# Substitutions in a minibinder against a Microcystis DUF2283 protein

The target is a DUF2283 domain-containing protein from Microcystis.

Target sequence: MKIDYDRAANAAYIRRFEGKVIDSEEVAPGIVYDYDETDRIVGIEILAVKQRTAEQFKNIDFLLEESEKQEIRQWFGKLILNC

Starting binder sequence: QRLFEELEEDEEGRELKERFIFEVARAIMRAKREGEERGRDVLREFLEEIREEFEKSPYGDVFSELFPRIAVFLEESASMEEFVERVAEFIERQ

Folding the sequences together gives this model.
């Protein structure tokens, strides 16, 4: 799993699998799931990153494996410490 | 230069502003995944795709001024990084 963050765009992309995105669904304001032809979530778009608190981010119930959720939370924790 | 002031007059305008900022950020992030050459084409197509929705809104006159400005940034910038910085600065000033 790879997390790309663009500070100027204020957005992150979480890539889970290589694959062509054929459909997307915004499941919460600024949280978008990208799907492939097999209905796997291949990536997640996170918008308005700077406006999110640690508590708000922790409360996002990602439809992901627990190890993946932990990795995302660690990434965000490092991001806010380095701001 | 104060295009967002009209959007902040009521709740519908503020929602459209937020949605616009989200869609531009989505377009940038999608384009970056495709690389510099193809990313510019993807960005151009994505912006054209969303443009109709915003221009049909009650604030269509505002968006008809906003989208050409972003298109100029896209054509004038030497890199995707420069484009993103110019757009981010422009949005912050509005």
């Amino acid at each position: 799993m790879k997390i790309d963050y663009d500070r100027a765009a204020n957005a992150a992309y979480i890539r889970r699998f290589e694959g062509k995105v054929i459909d997307s669904e915004e499941v919460a304001p600024g949280i978008v799931y990208d799907y492939d032809e097999t209905d796997r979530i291949v990536g997640i778009e996170i918008l308005a990153v700077k406006q999110r608190t640690a508590e708000q981010f922790k409360n996002i119930d990602f439809l992901l494996e627990e190890s993946e959720k932990q990795e995302i939370r660690q990434w965000f924790g490092k991001l806010i410490l380095n701001c | 230069q104060r295009l967002f002031e009209e959007l902040e007059e009521d709740e519908e305008g503020r929602e459209l502003k937020e949605r616009f900022i989200f869609e531009v950020a989505r377009a940038i992030m999608r384009a970056k995944r495709e690389g510099e050459e193809r990313g510019r084409d993807v960005l151009r197509e994505f912006l054209e795709e969303i443009r109709e929705e915003f221009e049909k809104s009650p604030y269509g006159d505002v968006f008809s001024e906003l989208f050409p400005r972003i298109a100029v940034f896209l054509e004038e910038s030497a890199s995707m990084e420069e484009f993103v910085e110019r757009v981010a600065e422009f949005i912050e000033r509005q």

All structures and binding effects described here come from computation, not from measurement.

Mutant 1. Changing binder arginine 19 to lysine and arginine 26 to methionine, both in helix 2, is predicted to weaken binding greatly relative to the template (the best design so far, here the starting binder). In the template, Arg19 forms a salt bridge with target Glu26, while Arg26 pairs with target Glu45 and lies against Val32 and Leu47. The mutant has no reliable pose. Methionine cannot form a salt bridge and lysine has less reach than arginine, so either substitution could be responsible.

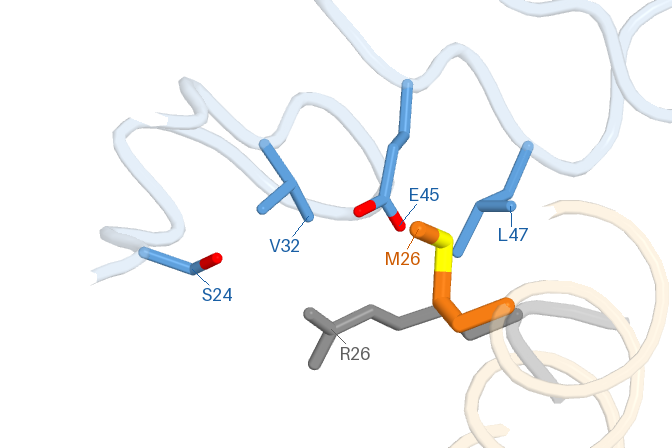
Binder arginine 26 (gray) to methionine (orange), overlaid on the template's pose, with target Ser24, Val32, Glu45 and Leu47 (blue). Each close-up shows one of several predicted models, with close polar atoms joined by dashes; the text counts only contacts that most of the models share.

Mutant 2. With phenylalanine 22 to histidine in helix 2, the binder is predicted to bind worse. Phe22 covers target Pro29, Gly30, Leu47 and Ala48, whereas His22 reaches only Leu47. The smaller, more polar ring is probably a poorer match for this nonpolar patch. The template stands.

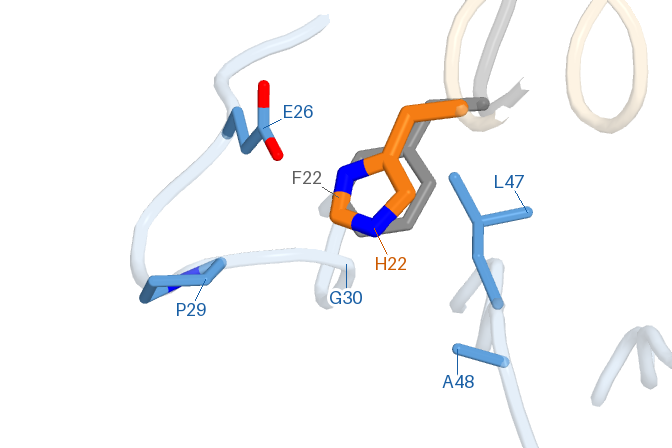
Phenylalanine 22 to histidine, with target Glu26, Pro29, Gly30, Leu47 and Ala48.

Mutant 3. Arginine 19 to lysine together with alanine 25 to leucine is predicted to bind far worse, and is dropped. Ala25, in helix 2, only grazes target Ala9, Ala11 and Leu47, and the mutant cannot be placed with confidence. Leucine may be too bulky for that gap, but the shared lysine could also disturb the salt bridge to target Glu26, as in mutant 1.

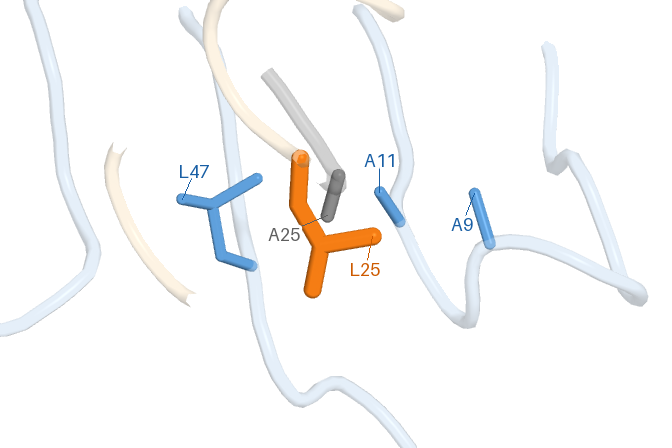
Alanine 25 to leucine, with target Ala9, Ala11 and Leu47.

Mutant 4. Phenylalanine 22 to glutamate is predicted to weaken binding sharply. No dependable complex emerges, and the template is kept. The likely cause is that a carboxylate, which is costly to remove from water, replaces the ring that rests on the nonpolar surface around target Leu47.

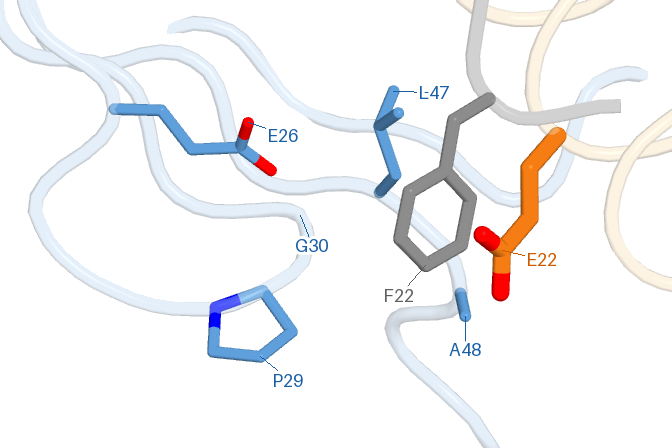
Phenylalanine 22 to glutamate, with target Glu26, Pro29, Gly30, Leu47 and Ala48.

Mutant 5. Arginine 44 to tyrosine and glutamate 55 to leucine leave predicted binding about the same. These helix 3 positions make no lasting contact with the target before or after, which fits the neutral result. Neither substitution is carried forward.

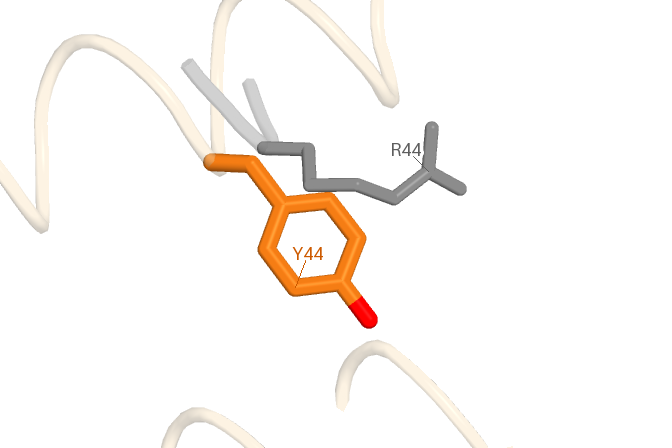
Arginine 44 to tyrosine, with no target residue near enough to draw.

Mutant 6. On changing methionine 29 to valine, the binder is predicted to bind much worse. Met29 extends from helix 2 to lie against target Asp6, Ala11 and Ala12, and with valine the pose becomes uncertain. Valine is also hydrophobic, but it is short, branched near the backbone and less suited to a helix, so the site probably needs methionine's reach and flexibility. The template keeps Met29.

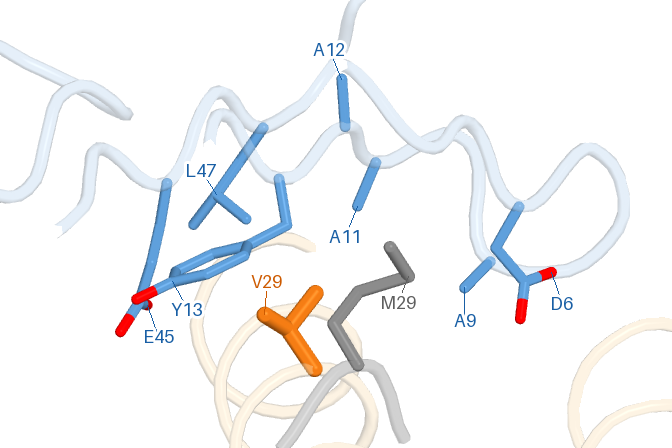
Methionine 29 to valine, with target Asp6, Ala9, Ala11, Ala12, Tyr13, Glu45 and Leu47.

Mutant 7. Arginine 33 to lysine with valine 84 to histidine is predicted to weaken binding severely, and is set aside. Arg33, in helix 2, rests on target Tyr13 and forms salt bridges with Asp34 and Glu45, despite the nearby positive charge of target Arg15. Val84, in helix 5, sits against the target's Ala8 and Ala9 loop. The mutant yields no trustworthy pose. Lysine lacks arginine's flat, multiply hydrogen-bonding tip, and histidine may crowd the loop, but their effects cannot be separated.

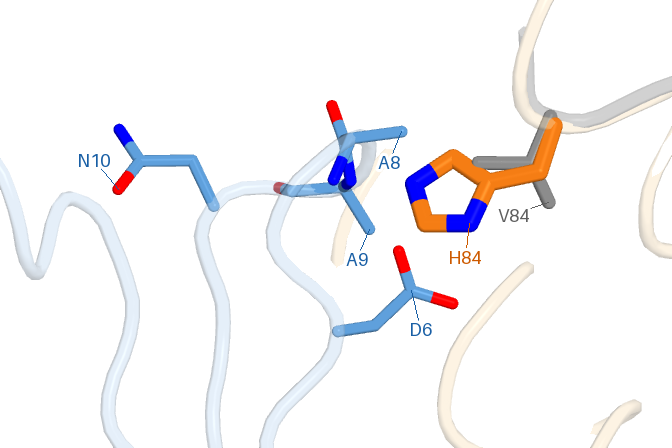
Valine 84 to histidine, overlaid on the template's pose, with target Asp6, Ala8, Ala9 and Asn10.

Mutant 8. The pair phenylalanine 22 to glutamate and alanine 25 to glycine is predicted to bind far worse, leaving the template in place. The model finds no clear way to seat the binder. Glycine gives up the light contact with target Ala9, Ala11 and Leu47 and may loosen helix 2, but Glu22 alone is similarly costly in mutant 4, so little can be learned about Gly25.

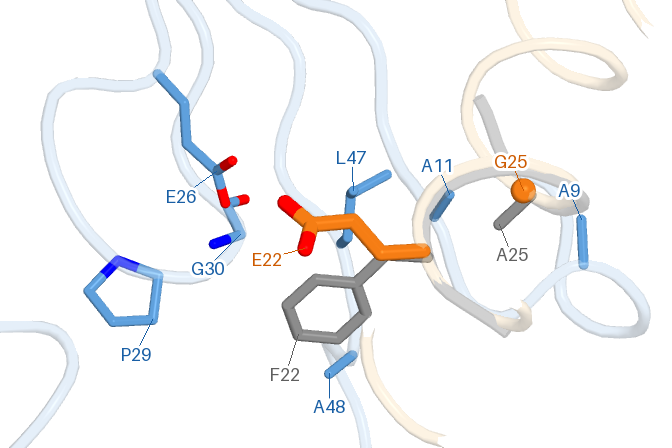
Phenylalanine 22 to glutamate and alanine 25 to glycine, overlaid on the template's pose, with target Ala9, Ala11, Glu26, Pro29, Gly30, Leu47 and Ala48.

Mutant 9. Valine 84 to serine is predicted to strengthen binding. Where valine offers nonpolar contact with target Ala8 and Ala9, serine hydrogen-bonds to target Asp6 and the backbone of Ala9. A small hydroxyl appears to suit this loop by satisfying its polar groups. Elsewhere, binder Phe22 loses contact with target Pro29, and binder Lys32 no longer lies against target Asp6, although their salt bridge remains. This mutant becomes the template.

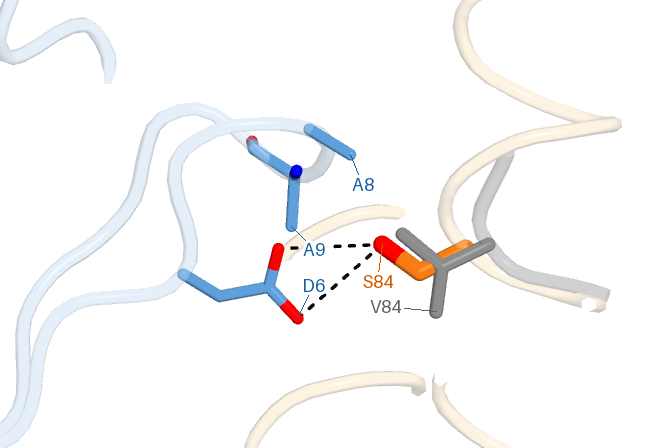
Valine 84 to serine, with target Asp6, Ala8 and Ala9.

Mutant 10. With isoleucine 28 to arginine and arginine 30 to isoleucine, both in helix 2, the binder is predicted to bind much worse. Ile28 rests on target Ala9, while Arg30 only brushes target Ser24 and Glu45. The mutant has no credible pose and is discarded. It may suffer from a large charged group at a nonpolar contact, from the loss of positive charge near Glu45, or from both.

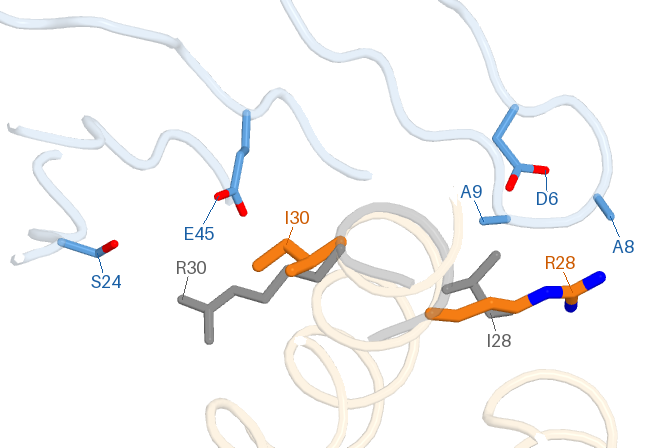
Isoleucine 28 to arginine and arginine 30 to isoleucine, with target Asp6, Ala8, Ala9, Ser24 and Glu45.

Mutant 11. Phenylalanine 22 to glutamate, now in the Ser84 template, is predicted to weaken binding, though less drastically than in mutant 4. Phe22 covers target Gly30, Leu47 and Ala48, but Glu22 scarcely reaches the last two, and binder Arg26 also loses contact with target Val32. The Ser84 hydrogen bonds may help preserve a pose this time. Phe22 stays.

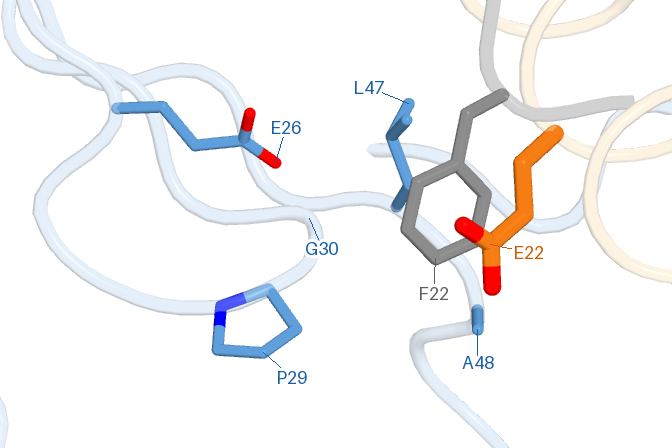
Phenylalanine 22 to glutamate, with target Glu26, Pro29, Gly30, Leu47 and Ala48.

Mutant 12. Glutamate 23 to methionine in helix 2, combined with isoleucine 91 to leucine in helix 5, is predicted to bind better. Neither position touches the target consistently before or after, so contacts do not explain the gain. Both new residues favor helices and might steady the fold, but neither is tested alone. Both enter the template.

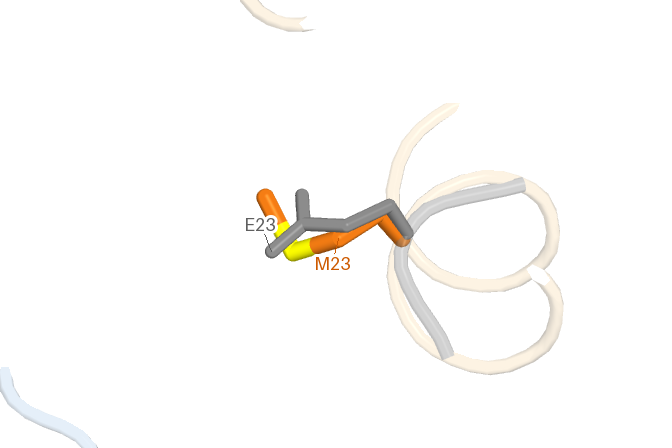
Glutamate 23 to methionine, with no target residue near enough to draw.

Mutant 13. Glutamate 18 to arginine in helix 2 and glutamate 65 to arginine in helix 4 are together predicted to strengthen binding. Neither site has a persistent target contact in either form, and binder Arg33 even loses its salt bridge with target Asp34. The contacts do not account for the gain, though a less negative binder may be less repelled by the target's acidic surface. The template takes both arginines.

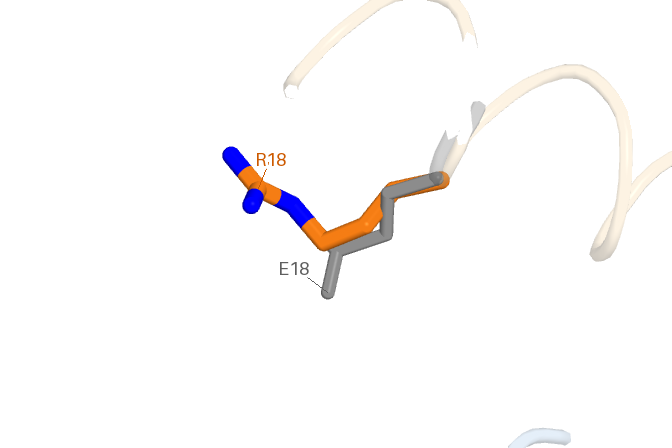
Glutamate 18 to arginine, with no target residue near enough to draw.

Mutant 14. Changing arginine 26 to aspartate and serine 84 to threonine is predicted to weaken binding greatly, so the template is unchanged. Arg26 lies along target Val32, Glu45 and Leu47 and pairs with Glu45, and the mutant has no well-defined pose. Aspartate would bring a short, like-charged side chain to that glutamate. Threonine keeps a hydroxyl for target Asp6 and Ala9, but its added methyl could interfere, and its share of the loss is unknown.

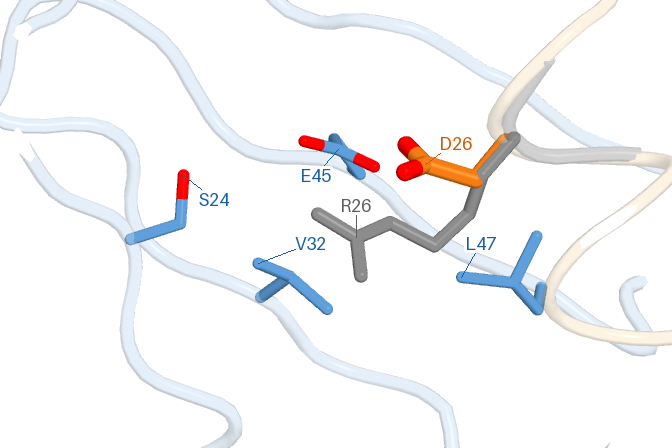
Arginine 26 to aspartate, overlaid on the template's pose, with target Ser24, Val32, Glu45 and Leu47.

Mutant 15. A binder with arginine 26 to tyrosine and glutamate 85 to serine is predicted to bind far worse, and is not kept. Its placement on the target is unresolved. Tyrosine offers nonpolar surface for target Val32 and Leu47 but no charge for Glu45. Glu85, in helix 5, only skims target Ala8, so losing Arg26 is the likelier cause, in line with mutants 1 and 14, although none of them isolates it.

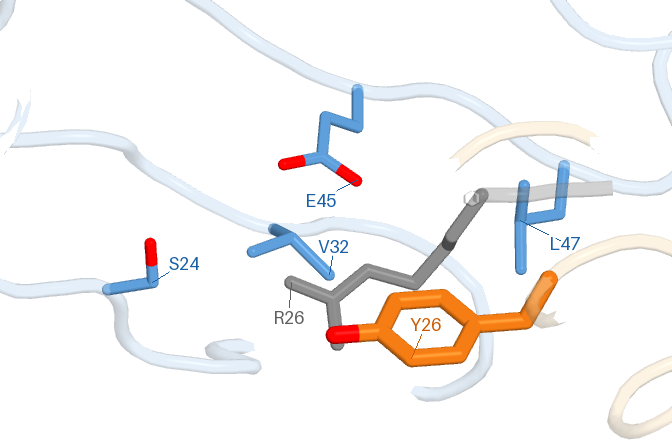
Arginine 26 to tyrosine, with target Ser24, Val32, Glu45 and Leu47.

Mutant 16. Phenylalanine 22 to glutamate with serine 84 to phenylalanine is predicted to bind much worse. The model settles on no reliable pose, and the template stands. Glu22 removes the ring from target Gly30, Leu47 and Ala48, while bulky Phe84 has no side-chain group to hydrogen-bond to target Asp6 or the Ala9 backbone. The loss exceeds that of mutant 11, suggesting that Phe84 adds to it, though the templates differ.

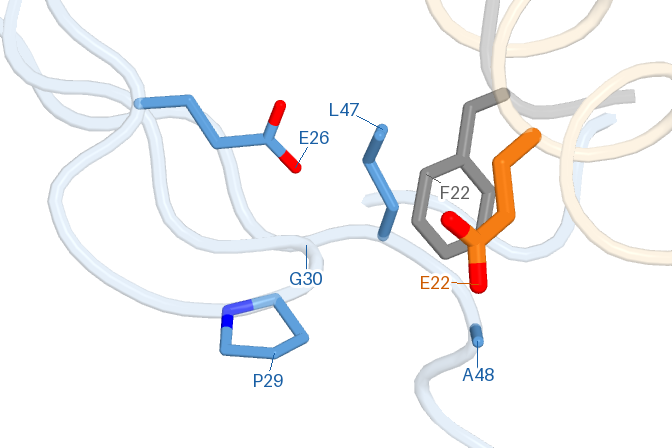
Phenylalanine 22 to glutamate, with target Glu26, Pro29, Gly30, Leu47 and Ala48.

The best design is mutant 13, which carries Arg18, Met23, Arg65, Ser84 and Leu91. It is predicted to bind far better than the starting binder, with a confidently modelled interface.

Final binder sequence: QRLFEELEEDEEGRELKRRFIFMVARAIMRAKREGEERGRDVLREFLEEIREEFEKSPYGDVFSRLFPRIAVFLEESASMEEFSERVAEFLERQ

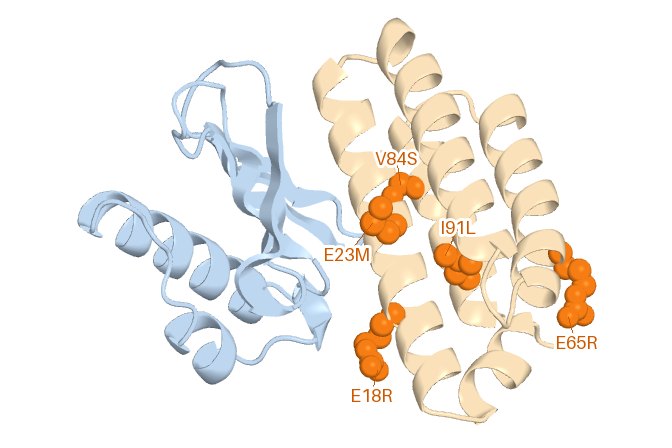
The final complex, with the target pale blue, the binder pale orange and side chains that differ from the start as orange spheres.

The predictions favor a binder whose helix 2 carries most of the interface. Position 22 needs a large nonpolar side chain such as phenylalanine over target Gly30, Leu47 and Ala48, and position 29 a long, flexible one such as methionine against target Asp6, Ala11 and Ala12. Arg26 appears to suit its site by combining nonpolar contact at target Val32 and Leu47 with a salt bridge to Glu45, although it is only ever replaced alongside another substitution. Binder Lys32 pairs with target Asp6, and binder Arg33 rests on target Tyr13.

At the target's loop, the predictions favor a small hydroxyl, Ser84, hydrogen-bonding to Asp6 and the Ala9 backbone. Around it, binder Ala25 and Ile28 lie against target Ala9, and binder Ala88 against target Ala8. Outside the interface, Met23 with Leu91 and Arg18 with Arg65 are favored as pairs, for reasons the contacts do not show. The clearest things to avoid are histidine or glutamate at position 22 and valine at 29. On the weaker evidence of paired substitutions, the predictions also discourage replacing Arg19, Arg26 or Arg33, and putting larger side chains at 25, 28 or 84.